Substitutions in a minibinder against CIC11C00000005368

The target was CIC11C00000005368 from [Candida] intermedia, possibly a single domain of that protein.

Target sequence: MGSLVELMADLAPIVSNSTLDSALIDQLEADLGTLPSQYIDLLKSANGQDITFGNFIHFKGLQPSCWASNYYDAFDEFYGLLSLRHEIEVCKEDLGTQWIPIGGSTGGNHICLCVKGPMTGQLWFWDHEQTPDFDVHKVESGMYLAADTLLDFVQKLEVNAIENENVRGVLSCELDF

Starting binder sequence: SKAELRERLTERLAHALRKLAVYAEGIARTYREGDEIQFNFSVGAFDKTYGSAVRTLQKIRAT

Every structure and every verdict on binding here came from computation, not from experiment.

We began with R12Y/T56N, which was predicted to leave the binder far less able to bind than the baseline, at this point the starting design. R12, on the binder's first helix, had formed a salt bridge with target D94, while T56, on the second helix, only grazed target H128. The mutant could not be placed reliably on the target. Tyrosine has no positive charge to offer an aspartate, so the bridge was the likelier loss, though the substitutions were not tested apart.

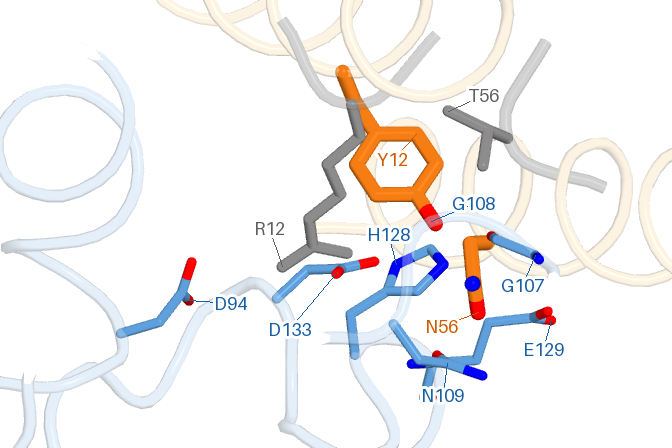
R12Y/T56N laid onto the earlier pose near target D94 and H128, with old side chains gray, new ones orange and target residues blue. Throughout, dashed lines are the polar contacts of just the one model drawn; only those that persist from model to model count as bonds in the text.

For this binder, L9T/F41K was expected to hinder binding severely. Neither leucine nor threonine at position 9 made steady contact. F41, on the second helix, had rested against target F56, H58, N160, A161 and E163. Lysine kept F56, H58 and N160 but lost the rest, the binder shifted, and its K19 lost a hydrogen bond to the backbone of target S105. A thin, charged chain was probably a poor stand-in for a broad ring.

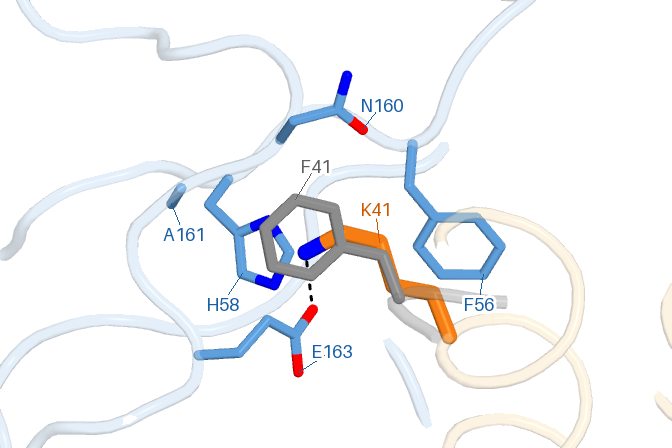
F41K beside target F56, H58, N160, A161 and E163.

With R12H/R18Y included, the binder was predicted to fall far short of the baseline, and it found no dependable pose. These first-helix arginines had paired with target D94 and E87, respectively. Histidine is shorter and mostly neutral, and tyrosine is uncharged, so neither was likely to sustain those salt bridges.

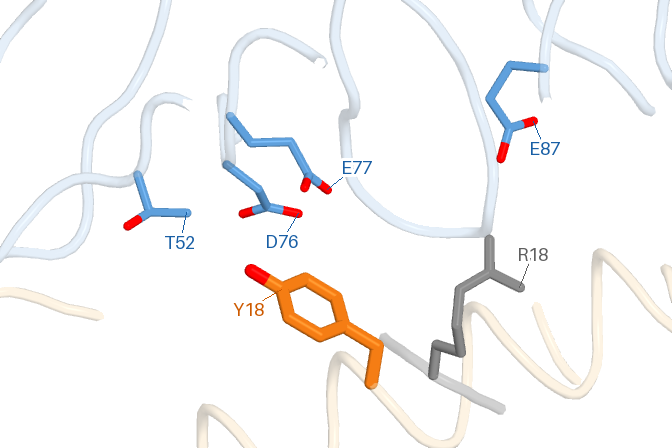
R18Y laid onto the earlier pose near target D76, E77 and E87.

T49S/R55Q, placed in the baseline, shifted predicted binding sharply for the worse. On the binder's second helix, T49 had lain against target G107 and hydrogen-bonded to its backbone. R55 had made a salt bridge with target E129 and a hydrogen bond to the backbone of target R168, despite their like charges. No clear pose emerged. Serine keeps the hydroxyl but drops a methyl group, and glutamine drops the charge, so either could have been costly.

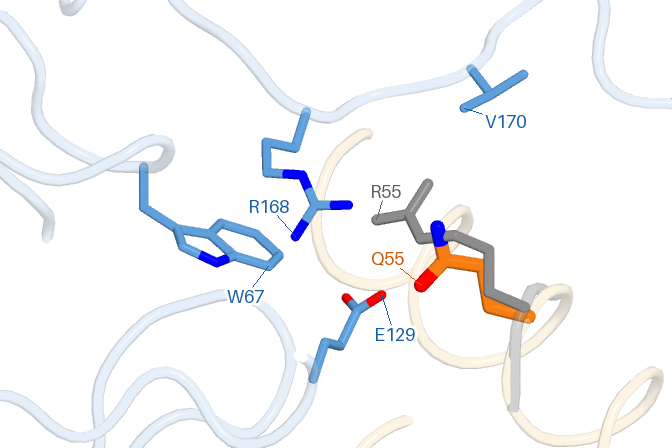
R55Q laid onto the earlier pose near target E129 and R168.

Computed scoring put Q38W/F41V far below the baseline, with its position on the target uncertain. The binder's Q38 had touched target N55 and F56 while hydrogen-bonding to the F56 backbone and to N160. Tryptophan cannot reproduce an amide's pairing of donor and acceptor, and valine covers much less surface than F41 did, so the same patch was probably disturbed from both positions.

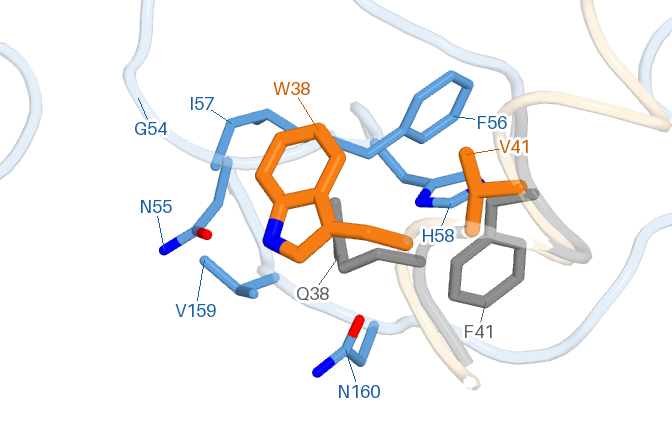
Q38W/F41V laid onto the earlier pose near target N55, F56, H58 and N160.

The A45N/S52K mutant was predicted to be a much poorer binder. Both sites were small residues on the second helix: A45 sat against target F56, and S52 hydrogen-bonded to the target's G107 backbone, H128 and E129. The mutant had no trustworthy pose. Lysine might seem a natural partner for a glutamate, but these close contacts may have left little room for larger side chains.

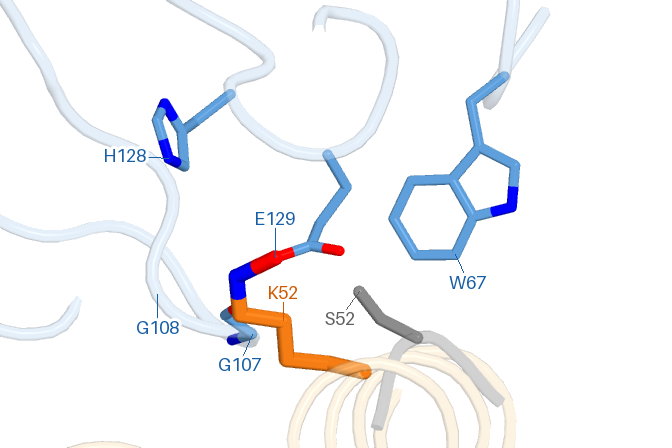
S52K near target G107, H128 and E129.

H15Y/F41L was expected to hamper binding badly, and it too could not be docked with confidence. H15, on the first helix, had touched target G108, and tyrosine is bulkier. Leucine kept position 41 hydrophobic but gave up the flat ring that had met target F56 and H58. Which mattered more remained open.

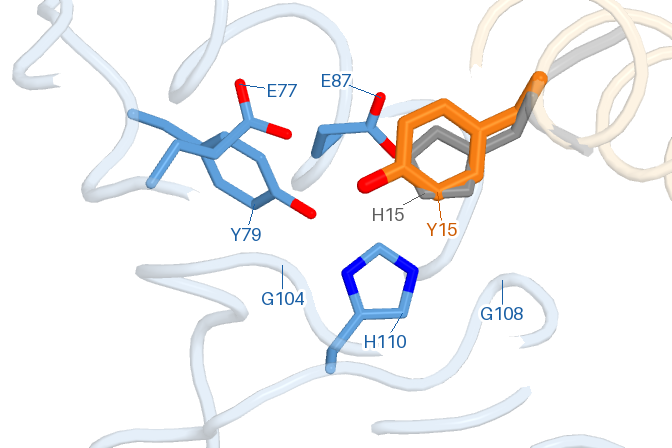
H15Y laid onto the earlier pose near target E87 and G108.

Carrying R8E/R12L, the binder was modelled as greatly underperforming the baseline. Both arginines had formed salt bridges with target D94, and R8 had also leaned on target E93. No reliable pose remained. Removing both positive charges and bringing a negative one to this acidic helix plausibly turned attraction into repulsion.

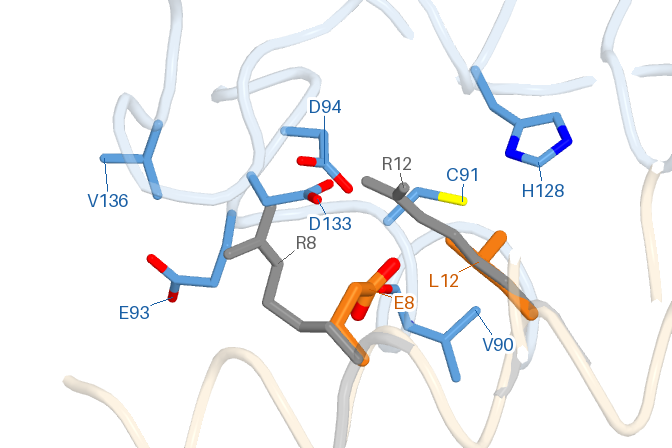
R8E/R12L laid onto the earlier pose near target V90, E93 and D94.

Putting E11D/K19M into the baseline moved predicted binding far in the wrong direction and left the pose unresolved. On the first helix, E11 had rested on target V90, and K19 had bridged to target D76 and E77 while hydrogen-bonding to the S105 backbone. Methionine has roughly lysine's shape without its charged tip, and aspartate has less reach than glutamate, so both sets of contacts were probably weakened.

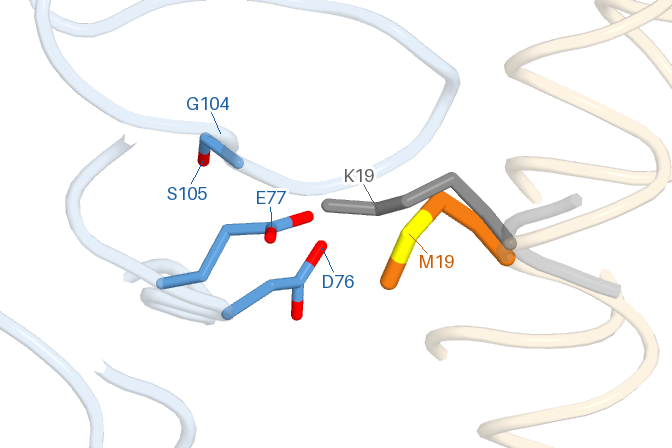
K19M near target D76, E77 and S105.

The calculations placed L9R/R18I/S52P/L57H far beneath the baseline, without a convincing pose. L9 had made no steady contact, but R18 had paired with target E87, S52 had hydrogen-bonded around target G107, and L57 had lain against target F177. Proline both removes serine's hydroxyl and tends to break a helix, which made it a suspect, although the other substitutions also sacrificed charge or hydrophobic surface.

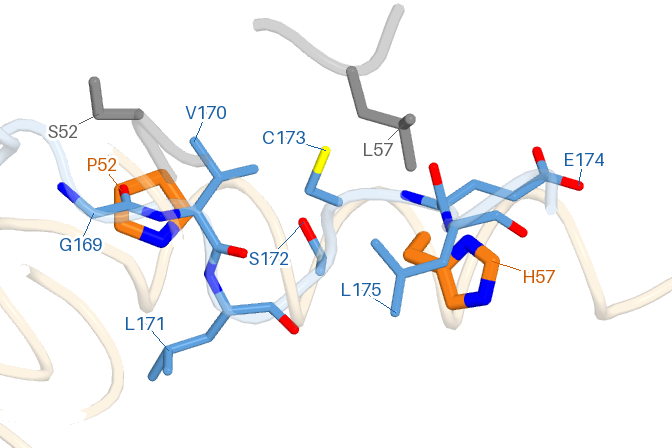
S52P/L57H laid onto the earlier pose near target L171, C173 and L175.

R12M/F41Y was predicted to leave the binder much less able to engage the target, and its placement was uncertain. Methionine could not replace the salt bridge to target D94. Tyrosine added only a hydroxyl to the ring beside target F56, but because it came with the loss of R12, we could not tell whether it was tolerated.

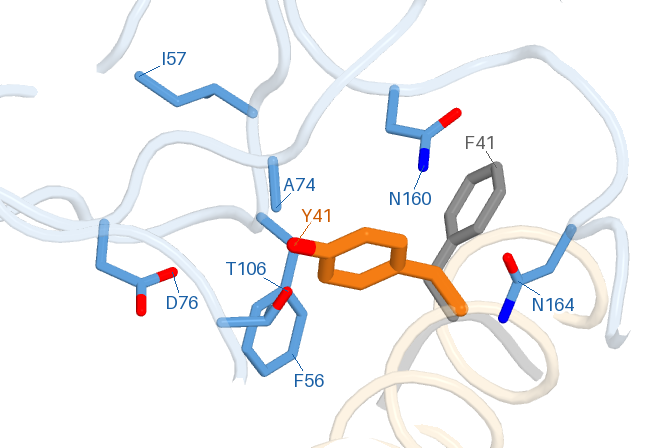
F41Y near target F56, T106 and N160.

For L5I/R8Y, the prediction was a heavy loss of binding. The binder's L5 had no steady target partner, and isoleucine is a close relative, whereas R8 had engaged target E93 and D94. With no dependable pose to inspect, the lost charge at position 8 was only the more plausible explanation.

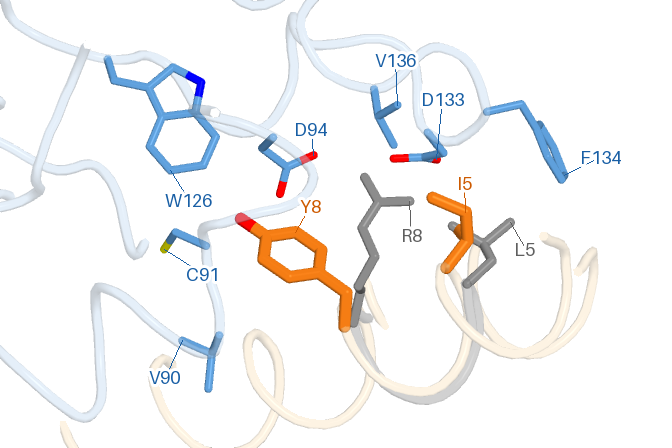
L5I/R8Y laid onto the earlier pose near target V90, D94 and F134.

With K19D/S42N present, the binder was expected to trail the baseline by a wide margin, and no firm pose was found. S42, on the second helix, had just brushed target F56. Aspartate at position 19 put a negative charge where lysine had met target D76 and E77, which would be expected to repel them.

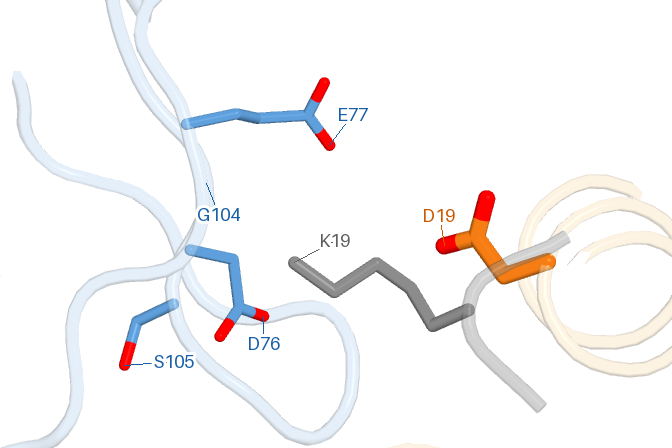
K19D near target D76, E77 and S105.

L5F/L9M/S52D/V54R, introduced into the baseline, shifted computed binding steeply downward. Neither leucine had held a steady contact. On the second helix, however, aspartate brought a negative charge to where S52 had bonded with target E129, and arginine replaced a valine nestled against target C173 and L175. Both looked like poor chemical matches, but the mutant gave no reliable structure in which to check.

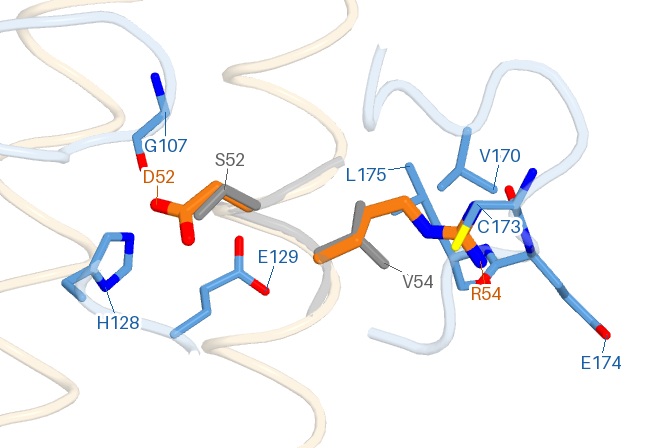
S52D/V54R laid onto the earlier pose near target E129, C173 and L175.

Scoring of A16L/K48H put its predicted binding above the baseline. A16, on the first helix, had made no steady contact, and leucine now reached target G107. On the second helix, K48 had lain against target W67 and T106 and formed a salt bridge with D73. Histidine gave up that bridge but kept the packing, added G107 and hydrogen-bonded to T106. The binder shifted, and its H15, D47 and V54 lost contact with target G108, G169 and L175, respectively. Glycine leaves the backbone exposed, so a closer fit to this loop from both helices may have outweighed the losses. The pair was carried forward as the new baseline.

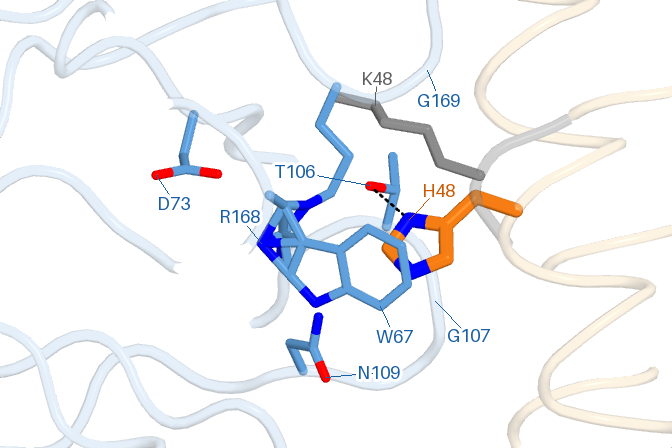
K48H among target W67, D73, T106 and G107.

The S42A/D47N mutant was predicted to bind better than that baseline. Where serine had only skimmed target F56, alanine settled against it. D47, which by now rested on target L171, became an asparagine that only grazed L171 and E174, and the binder's L5 lost a contact with target F134. Alanine favors helices and suits an aromatic neighbor, while shedding a negative charge may have helped against an acidic target. Neither could be credited alone, and both were kept.

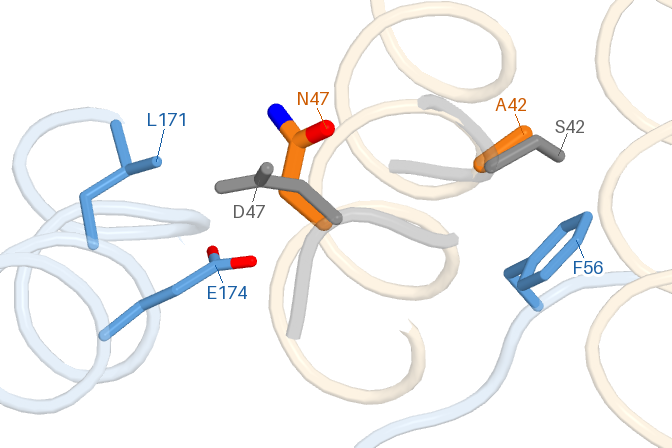
S42A/D47N near target F56, L171 and E174.

In this binder, K19R/S52Q was computed to hinder binding greatly. Arginine preserved the salt bridges to target D76 and E77, trading a contact with G108 for one with D76. Glutamine bonded to target H128 and E129 but lost serine's hydrogen bond to the G107 backbone. The binder shifted, bringing its L5, R8 and L9 against target F134, to no net benefit. The longer side chain at 52 may have displaced it from the loop, which fitted the other replacements tried there, though arginine could have shared the blame. The baseline stood.

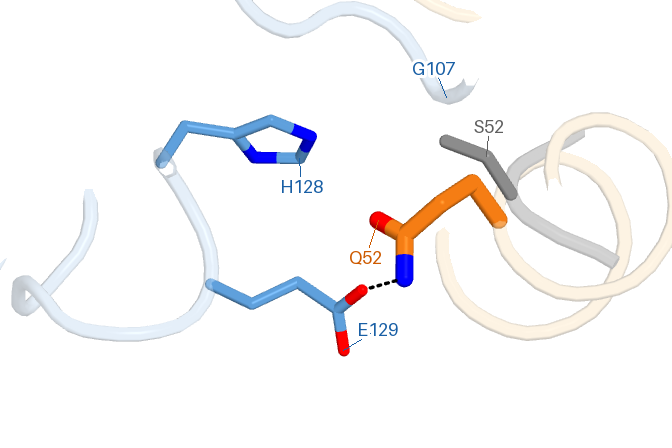
S52Q beside target G107, H128 and E129.

With L5K/L16M/A21D/G44A included, the binder was expected to outbind the baseline. Leucine at 16 had by this stage only a slight touch on target G107 and G108, and the flexible methionine lay against both. K5 reached target F134, where L5 had lacked steady contact. Position 21 stayed clear of the target, and position 44 lost a faint contact with V167, although alanine may have steadied the second helix. Elsewhere, the binder's K19 moved its packing from target G108 to D76, and its Y50 let go of target F177. Better coverage of the glycine loop was a plausible cause, but no substitution was isolated, and the whole set became the baseline.

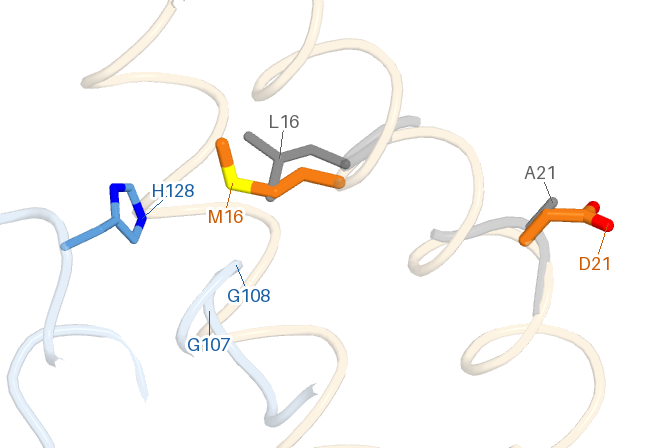
L16M/A21D with target G107, G108 and H128.

R12S/R29P, placed in that baseline, shifted predicted binding unfavorably. Serine exchanged the salt bridge to target D94 for a hydrogen bond to H128. Proline lost the bond that R29, on the first helix, had made to the backbone of target G54, and may also have strained the helix. The binder moved: its M16 met target H128 and its E11 bonded to target H86, but its K5 left target F134 and its E4 approached the like-charged target E93. As in the other position 12 mutants, the missing bridge probably contributed. Neither substitution was kept.

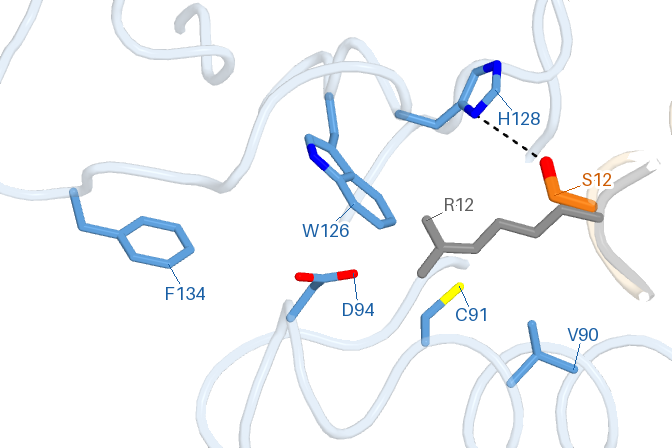
R12S near target D94, W126 and H128.

The best design overall therefore carried L5K/A16M/A21D/S42A/G44A/D47N/K48H. It was predicted to bind far better than the starting design, with a confidently modelled interface.

Final binder sequence: SKAEKRERLTERLAHMLRKLDVYAEGIARTYREGDEIQFNFAVAAFNHTYGSAVRTLQKIRAT

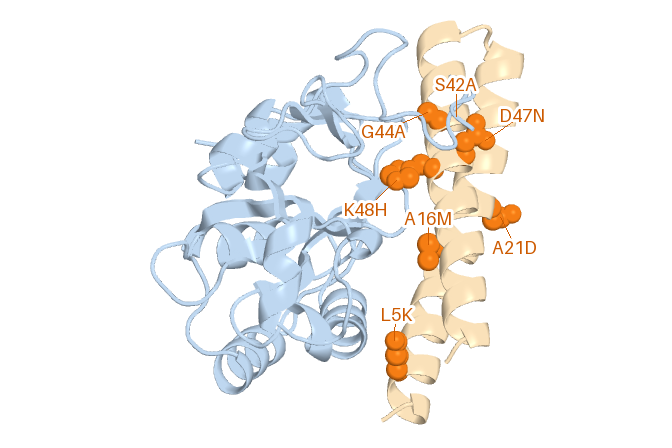
The final complex, with the target pale blue, the binder pale orange and side chains that differ from the start as orange spheres.

So what did this target want? Substitutions always came in groups, which made each preference an inference, but the predictions favored positive charge facing its acidic residues: binder R12 at target D94, with R8 nearby against E93, K19 at D76 and E77, and R55 at E129. Around target F56, they favored an aromatic F41, small nonpolar A42 and A45, and a Q38 amide bonding to the backbone and to N160, with binder Y23 also reaching F56 and bonding to D76. At the target's T106 to G108 loop, they favored a longer hydrophobic residue at 16, histidine at 48, and the small hydroxyl-bearing T49 and S52 bonding to the G107 backbone.

The predictions disfavored mutants that removed or reversed those positive charges, replaced F41 or S52, or put proline in a helix. Extra contacts were no guarantee, and the salt bridge from position 48 could be given up. The favored designs kept the main anchors and fitted more closely around them, against the glycine loop and target F56.